The target is a DNA-binding MarR family transcriptional regulator from Eubacteriales.

Target sequence: MANQSGRADEDIFHFLVCVHSALTKPFEDHFRGKFTSLQLNALCVLCANGPMTMSELAASLHTPRQQMSRMIEKLYEEGHIVRSLDTRDRRKIRISVSETTAKEITNGREKFDKALKSALNGFSEADYKDFNAAVRIVNRILTKIPQKE

Starting minibinder sequence: SISFWQLTGAAFTLAAVFHFEAAGDEENSARARSRFQRLQTAIENGDDERINDILDDESDLELMDEFERRFRQ

Every structure here is predicted, and every binding outcome is inferred from those predictions rather than measured.

The starting design is the first template, and its Phe18, in helix 1, rests against target Phe13. If Phe18Arg were adopted, would it be worth keeping for binding purposes? Yes, predicted binding improves. The arginine still touches Phe13 and adds a salt bridge to target Glu10, probably because its long stem suits the ring while its charged tip reaches the acid. This variant becomes the template.

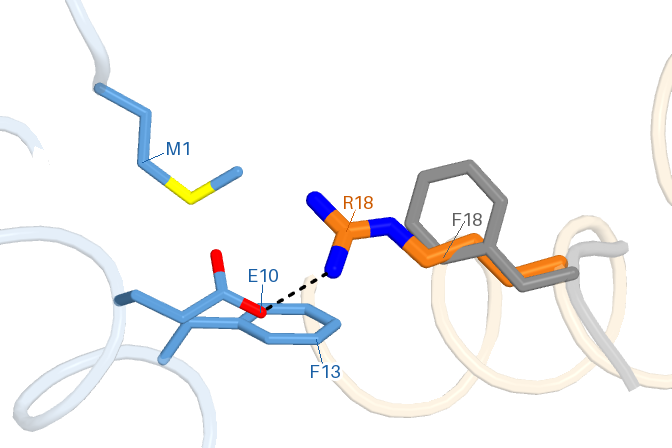
Phe18Arg is shown with the old side chain in gray, the new one in orange and target Met1, Glu10 and Phe13 in blue. In every panel, a dashed line is a polar contact in that particular model; the text counts only contacts that most of the models share.

Binder Asp56 hydrogen-bonds to the backbone of target Ser37 and Leu38, while binder Asp65 forms salt bridges with target Lys25 and Arg32. How does Asp56Ser/Asp65Val look for binding? Very poor; predicted binding deteriorates sharply. No reliable bound arrangement emerges. Removing both carboxylates plausibly takes away polar anchors, though their separate effects are unknown.

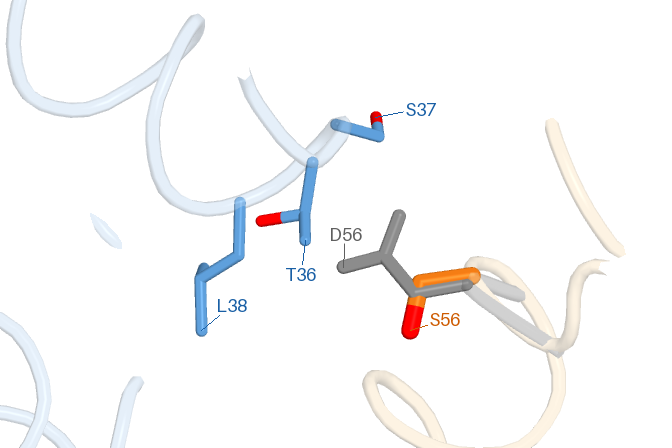
Asp56Ser is overlaid on the template's pose beside target Thr36, Ser37 and Leu38.

Besides pairing with those basic residues, binder Asp65 in helix 4 lies near the like charge of target Asp29. Would Asp65Trp alone make the binder better? Probably not; it looks far worse in the prediction. The binder cannot be placed with confidence. Any relief from repulsion seems outweighed by losing the salt bridges or by having to fit a bulky ring.

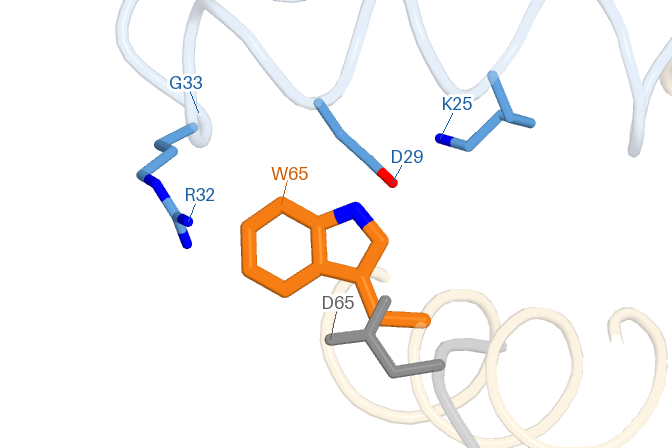
Asp65Trp appears with target Lys25, Asp29, Arg32 and Gly33.

Binder Thr8 touches target Leu16, and binder Asn52 meets target Leu38 while hydrogen-bonding to Thr63 and Gln67. Would Thr8Phe/Asn52Asp be worth keeping? No, modelled binding declines steeply, and the complex is left uncertain. Phenylalanine may crowd the interface, and aspartate cannot donate side-chain hydrogen bonds as asparagine does. Either could be responsible.

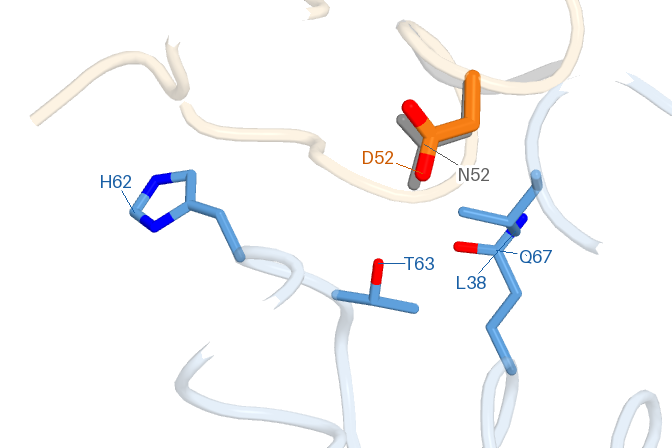
Asn52Asp is overlaid on the template's pose among target Leu38, His62, Thr63 and Gln67.

Near the binder's C terminus, Phe71 lies against target Val17 and Ser21. How does Phe71Thr look for binding? Unremarkable, with predicted binding about the same. Threonine makes no lasting target contact, and binder Glu68 trades its contacts with target Ser21 for a salt bridge to Lys25. The ring appears dispensable, but the template stays as it is.

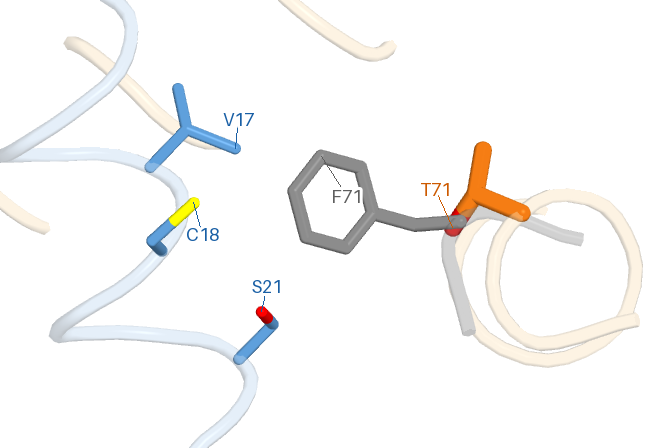
Phe71Thr is shown beside target Val17, Cys18 and Ser21.

Binder Phe12, in helix 1, sits against target His20, Ser21 and Lys25, and binder Asn52 bonds to target Thr63 and Gln67. Would Phe12Tyr/Asn52Asp make the binder better? Probably not; computed binding looks far worse, with no dependable pose. Both variants containing Asn52Asp fare badly, which casts suspicion on it, but tyrosine's extra hydroxyl could also be a poor fit.

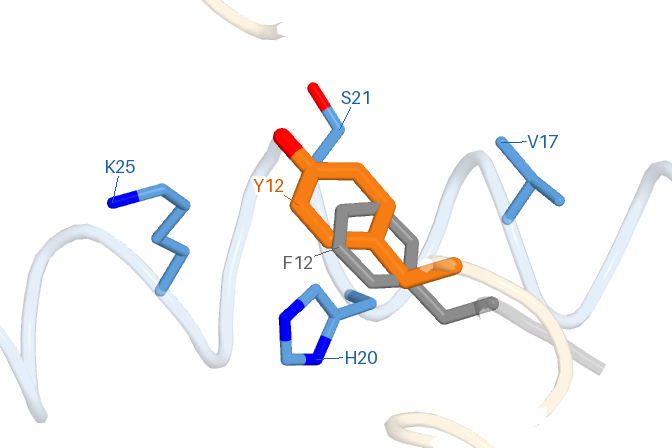
Phe12Tyr appears with target Val17, His20, Ser21 and Lys25.

Binder Gly9 only grazes target His20, while binder Glu49 touches target Gln67 and forms a salt bridge with Arg70. If Gly9Thr/Glu49Gln were adopted, would it be worth keeping? No, expected binding falls a long way, and the docking becomes doubtful. Glutamine lacks the charge for the salt bridge, and threonine may not fit where glycine does. This variant cannot separate the two explanations.

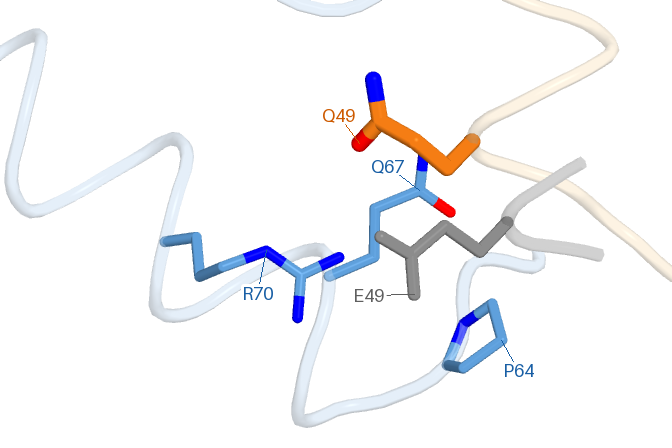
Glu49Gln is shown near target Pro64, Gln67 and Arg70.

How does Asp65Glu look for binding, given that it lengthens the binder acid paired with target Lys25 and Arg32? Very poor; predicted binding deteriorates greatly. No convincing complex forms in the model, although the charge is retained. This suggests that the site depends on aspartate's particular reach as well as its charge.

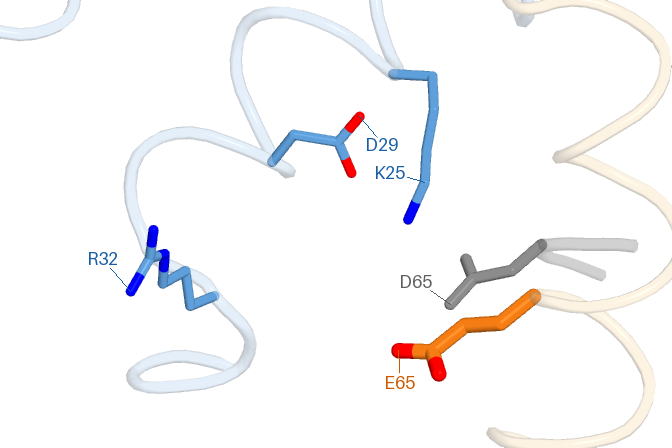
Asp65Glu appears beside target Lys25, Asp29 and Arg32.

The binder's N-terminal Ser1 brushes target His62, and its Thr8 rests on target Leu16. Would Ser1Asn/Thr8Ile make the binder better? Probably not; it looks worse in the model. Asn1 finds no steady partner, and Ile8 meets target His20 instead of Leu16. Binder Phe12 and Ala15 gain packing, but binder Phe4 loses target Val19. Helix 1 may be seated less favorably, though neither substitution is tested alone.

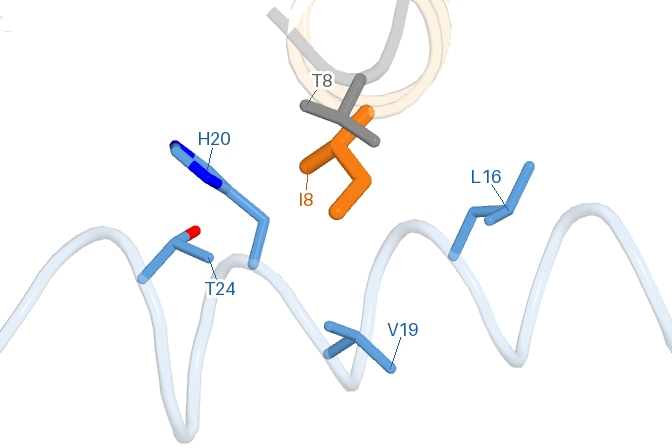
Thr8Ile is shown with target Leu16, Val19, His20 and Thr24.

The template's Arg18 pairs with target Glu10 and leans on Phe13. Would Arg18Val be worth adopting? No, predicted binding declines with it. Valine holds neither contact, presumably because it is uncharged and too short. Binder Trp5 gains a hydrogen bond to target Glu28 and binder Glu68 loses one to target Ser21, but the local losses offer the simplest explanation.

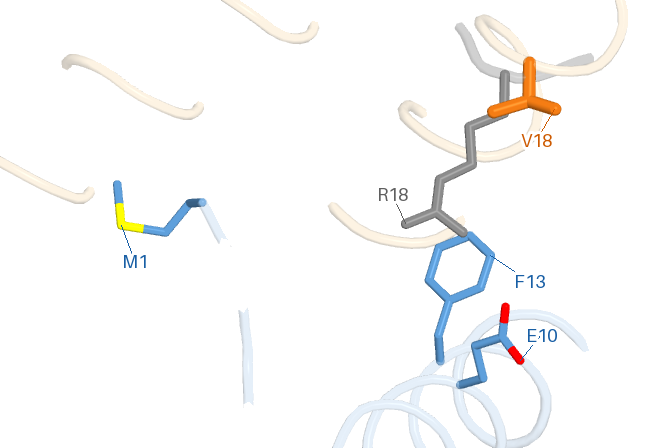
Arg18Val appears with target Met1, Glu10 and Phe13.

Binder Leu7, in helix 1, makes a nonpolar contact with target Leu16. How does Leu7Met look for binding? Unremarkable, with computed binding essentially unchanged. Methionine keeps that contact, and binder Thr8 picks up target His20. Either hydrophobic side chain seems to serve, and the template retains leucine.

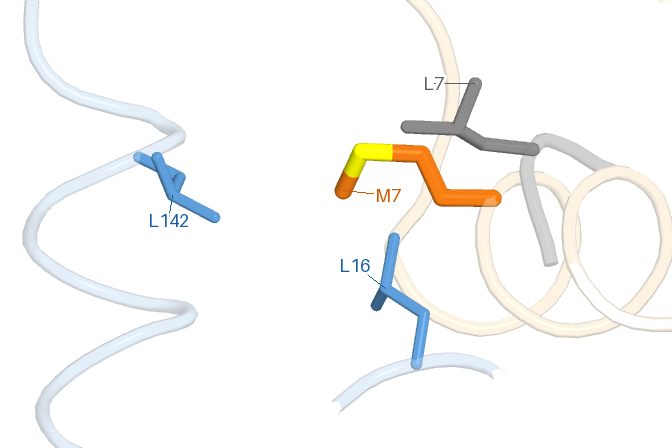
Leu7Met is shown beside target Leu16 and Leu142.

In binder helix 4, Glu68 hydrogen-bonds to target Ser21 and touches Lys25, while binder Phe71 covers target Val17 and Ser21. Would Glu68Lys/Phe71Asp make the binder better? Probably not; the prediction is far worse and gives no trustworthy pose. Since Phe71Thr is tolerated, losing the ring is an unlikely explanation by itself. The new lysine may repel target Lys25, or the aspartate may sit badly against nonpolar Val17.

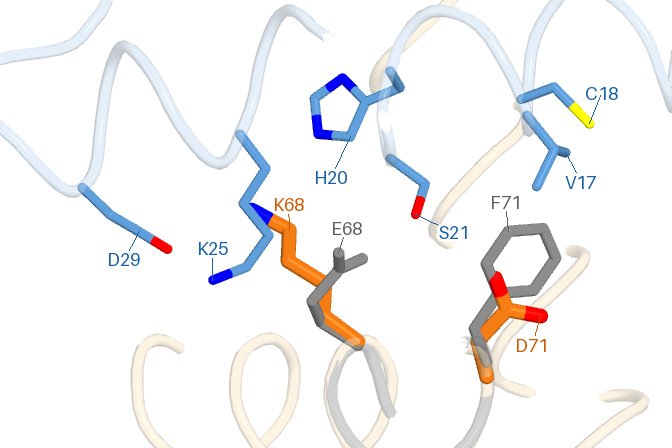
Glu68Lys/Phe71Asp is overlaid on the template's pose with target Val17, Cys18, His20, Ser21, Lys25 and Asp29.

Binder Leu14 contacts target Phe13, and binder Asp65 bridges target Lys25 and Arg32. If Leu14Ile/Asp65Tyr were adopted, would it be worth keeping? No, modelled binding drops severely, and the binder's placement is unresolved. Isoleucine may contribute, but every variant that replaces Asp65 has this result, making loss of the aspartate the likelier cause.

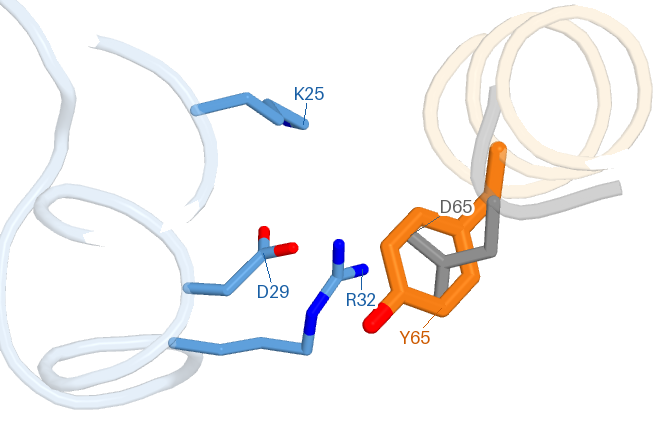
Asp65Tyr appears with target Lys25, Asp29 and Arg32.

How does Glu68Asp look for binding, given that it shortens the binder acid touching target Ser21 and Lys25? Promising: predicted binding improves. Aspartate keeps the hydrogen bond to Ser21 and the contact with Lys25, while binder Ala15 now reaches target Phe13. A shorter, less flexible side chain may let the surfaces settle together, although the contacts explain the gain only partly. The template now carries Asp68 along with Arg18.

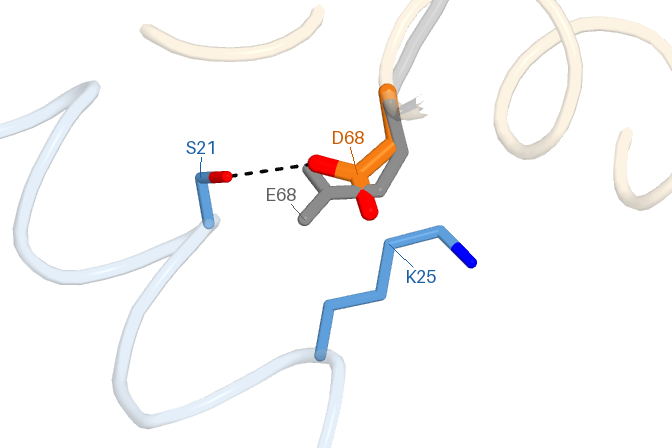
Glu68Asp is shown next to target Ser21 and Lys25.

Ile2, in the binder's opening loop, has no consistent target contact, and Asp48, in its helix 3, lies against target Pro64. Would Ile2Leu/Asp48Met make the binder better? Probably, yes; computed binding improves. Met48 keeps the proline contact, and Leu2 just skims target His62. Binder Ser1 and Gln6 gain hydrogen bonds with that histidine, and binder Phe71 reaches target Cys18. Methionine plausibly suits the nonpolar proline ring better than an acid does, but the loop change may matter too. Both substitutions enter the template.

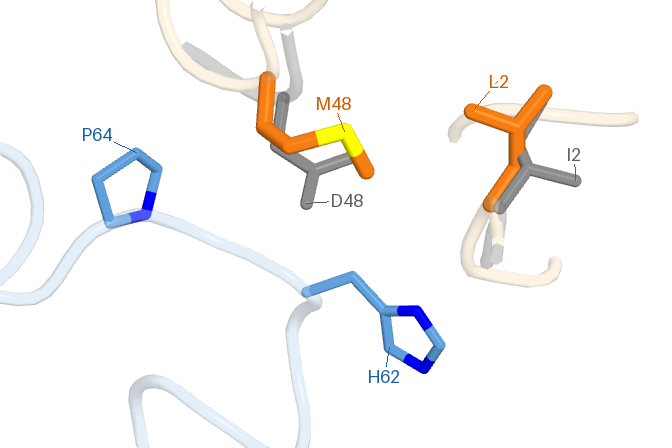
Ile2Leu/Asp48Met appears with target His62 and Pro64.

In this template, Phe12 spans target Val17, His20, Ser21 and Lys25, while Arg18 engages target Glu10 and Phe13. Would Phe12Leu/Arg18Ile be worth keeping? No, predicted binding declines sharply. Leu12 reaches only Val17 and His20, and Ile18 touches Phe13 without the salt bridge. Binder Phe4, Trp5 and Leu7 also lose contacts. Weakening two points on helix 1 probably loosens its fit more widely.

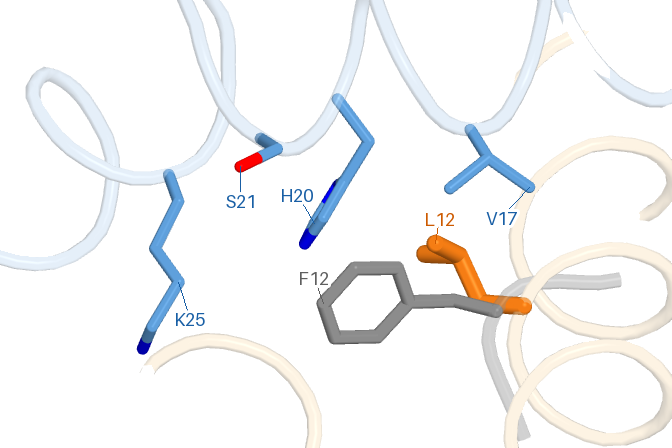
Phe12Leu is shown with target Val17, His20, Ser21 and Lys25.

Binder Phe12 covers that same patch, and binder Arg72 hydrogen-bonds to the backbone of target Ser21. How does Phe12Ile/Arg72Trp look for binding? Poor; modelled binding deteriorates. Ile12 touches only target His20, Trp72 rests on Ser21 without the hydrogen bond, and binder Asp68 loses its own bond to that serine. Reduced coverage and lost polar contacts could both contribute.

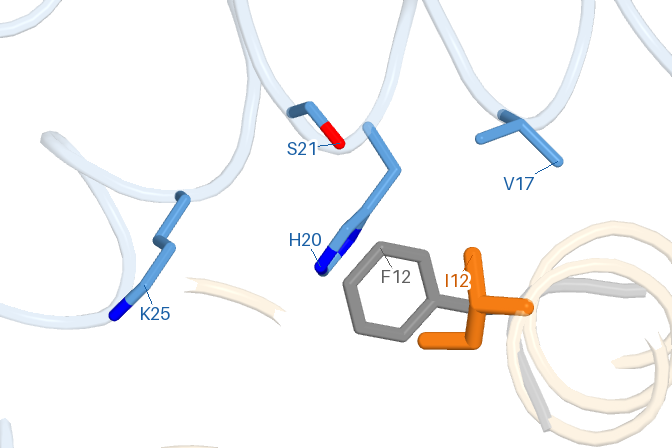
Phe12Ile appears beside target Val17, His20, Ser21 and Lys25.

Binder Trp5, early in helix 1, hydrogen-bonds to target Glu28 and lies against Ser37, Leu38 and Asn41. Would Trp5Arg make the binder better? Probably not; predicted binding looks unchanged. Arginine keeps the packing but bonds to target Ser37 instead of Glu28, while binder Asp56 loses a bond to that serine. The exchanges seem to balance, and the template keeps tryptophan.

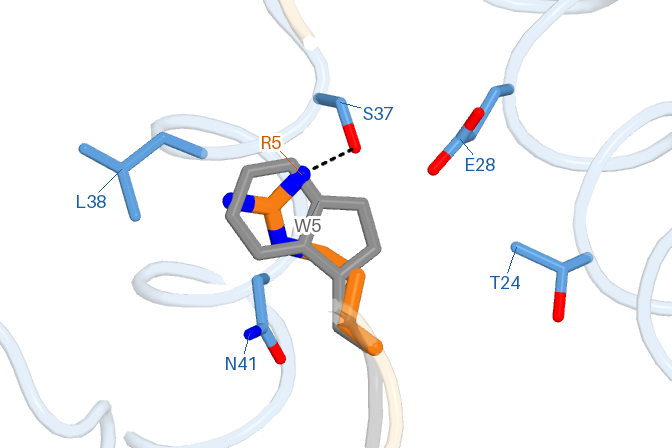
Trp5Arg is shown with target Thr24, Glu28, Ser37, Leu38 and Asn41.

Ser3, in the binder's opening loop, sits against target His62. If Ser3Gln were adopted, would it be worth keeping? No, expected binding declines with it. Glutamine adds contact with target Leu61 and a hydrogen bond to the backbone of Ser60, and binder Thr8 gains contacts too. However, binder Trp5 and Gln6 lose their hydrogen bonds to the target, and binder Glu49 leaves target Pro64. The longer side chain may displace more useful interactions, but the contacts do not settle this.

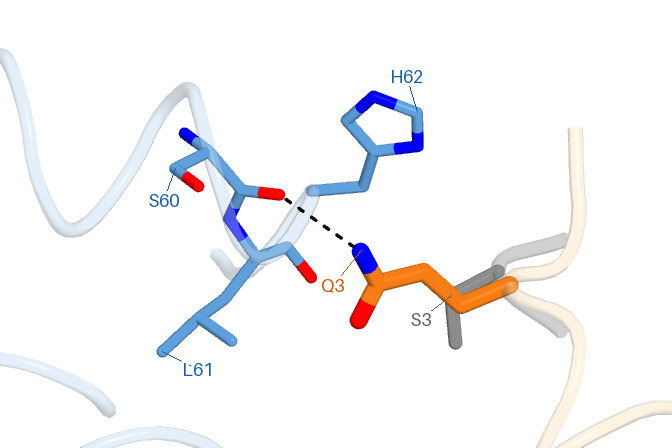
Ser3Gln appears with target Ser60, Leu61 and His62.

The best design overall is the starting sequence with Ile2Leu/Phe18Arg/Asp48Met/Glu68Asp. Its predicted binding is far better than that of the start, and its interface is modelled with confidence.

Final sequence: SLSFWQLTGAAFTLAAVRHFEAAGDEENSARARSRFQRLQTAIENGDMERINDILDDESDLELMDEFDRRFRQ

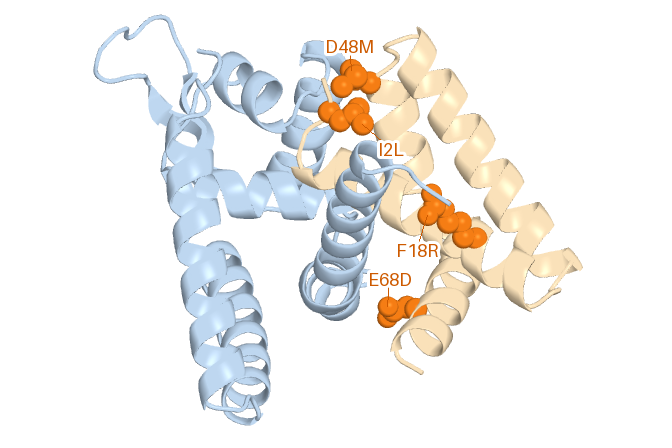
The whole final complex is shown with the target in pale blue, the binder in pale orange and the side chains that differ from the start as orange spheres.

The predictions favor a binder whose helix 1 presents a largely nonpolar face, built from Phe4, Leu7, Ala11, Phe12, Leu14 and Ala15, to target Phe13, Leu16, Val17 and Val19. Binder position 18 does best with arginine, which combines packing with a salt bridge to target Glu10. Phenylalanine at 12 and threonine at 8 look worth preserving, although they are only ever replaced alongside other substitutions.

Around that face, the predictions favor short acids on binder helix 4: Asp65 for target Lys25 and Arg32, and Asp68 for target Ser21. Glutamate does worse at both, and far worse at 65. On binder helix 3, Glu49, Asn52 and Asp56 supply a salt bridge and hydrogen bonds that appear important, on the evidence of paired substitutions. Leu2 and Met48 are favored together, and serine is preferred to glutamine at 3.

Methionine at binder position 7, arginine at 5 and threonine at 71 are each tolerated without predicted gain. The changes the predictions argue against are replacing Asp65, trading Arg18 for a branched hydrophobic residue, introducing Lys68 and Asp71 together, and stripping helix 3 of its polar contacts.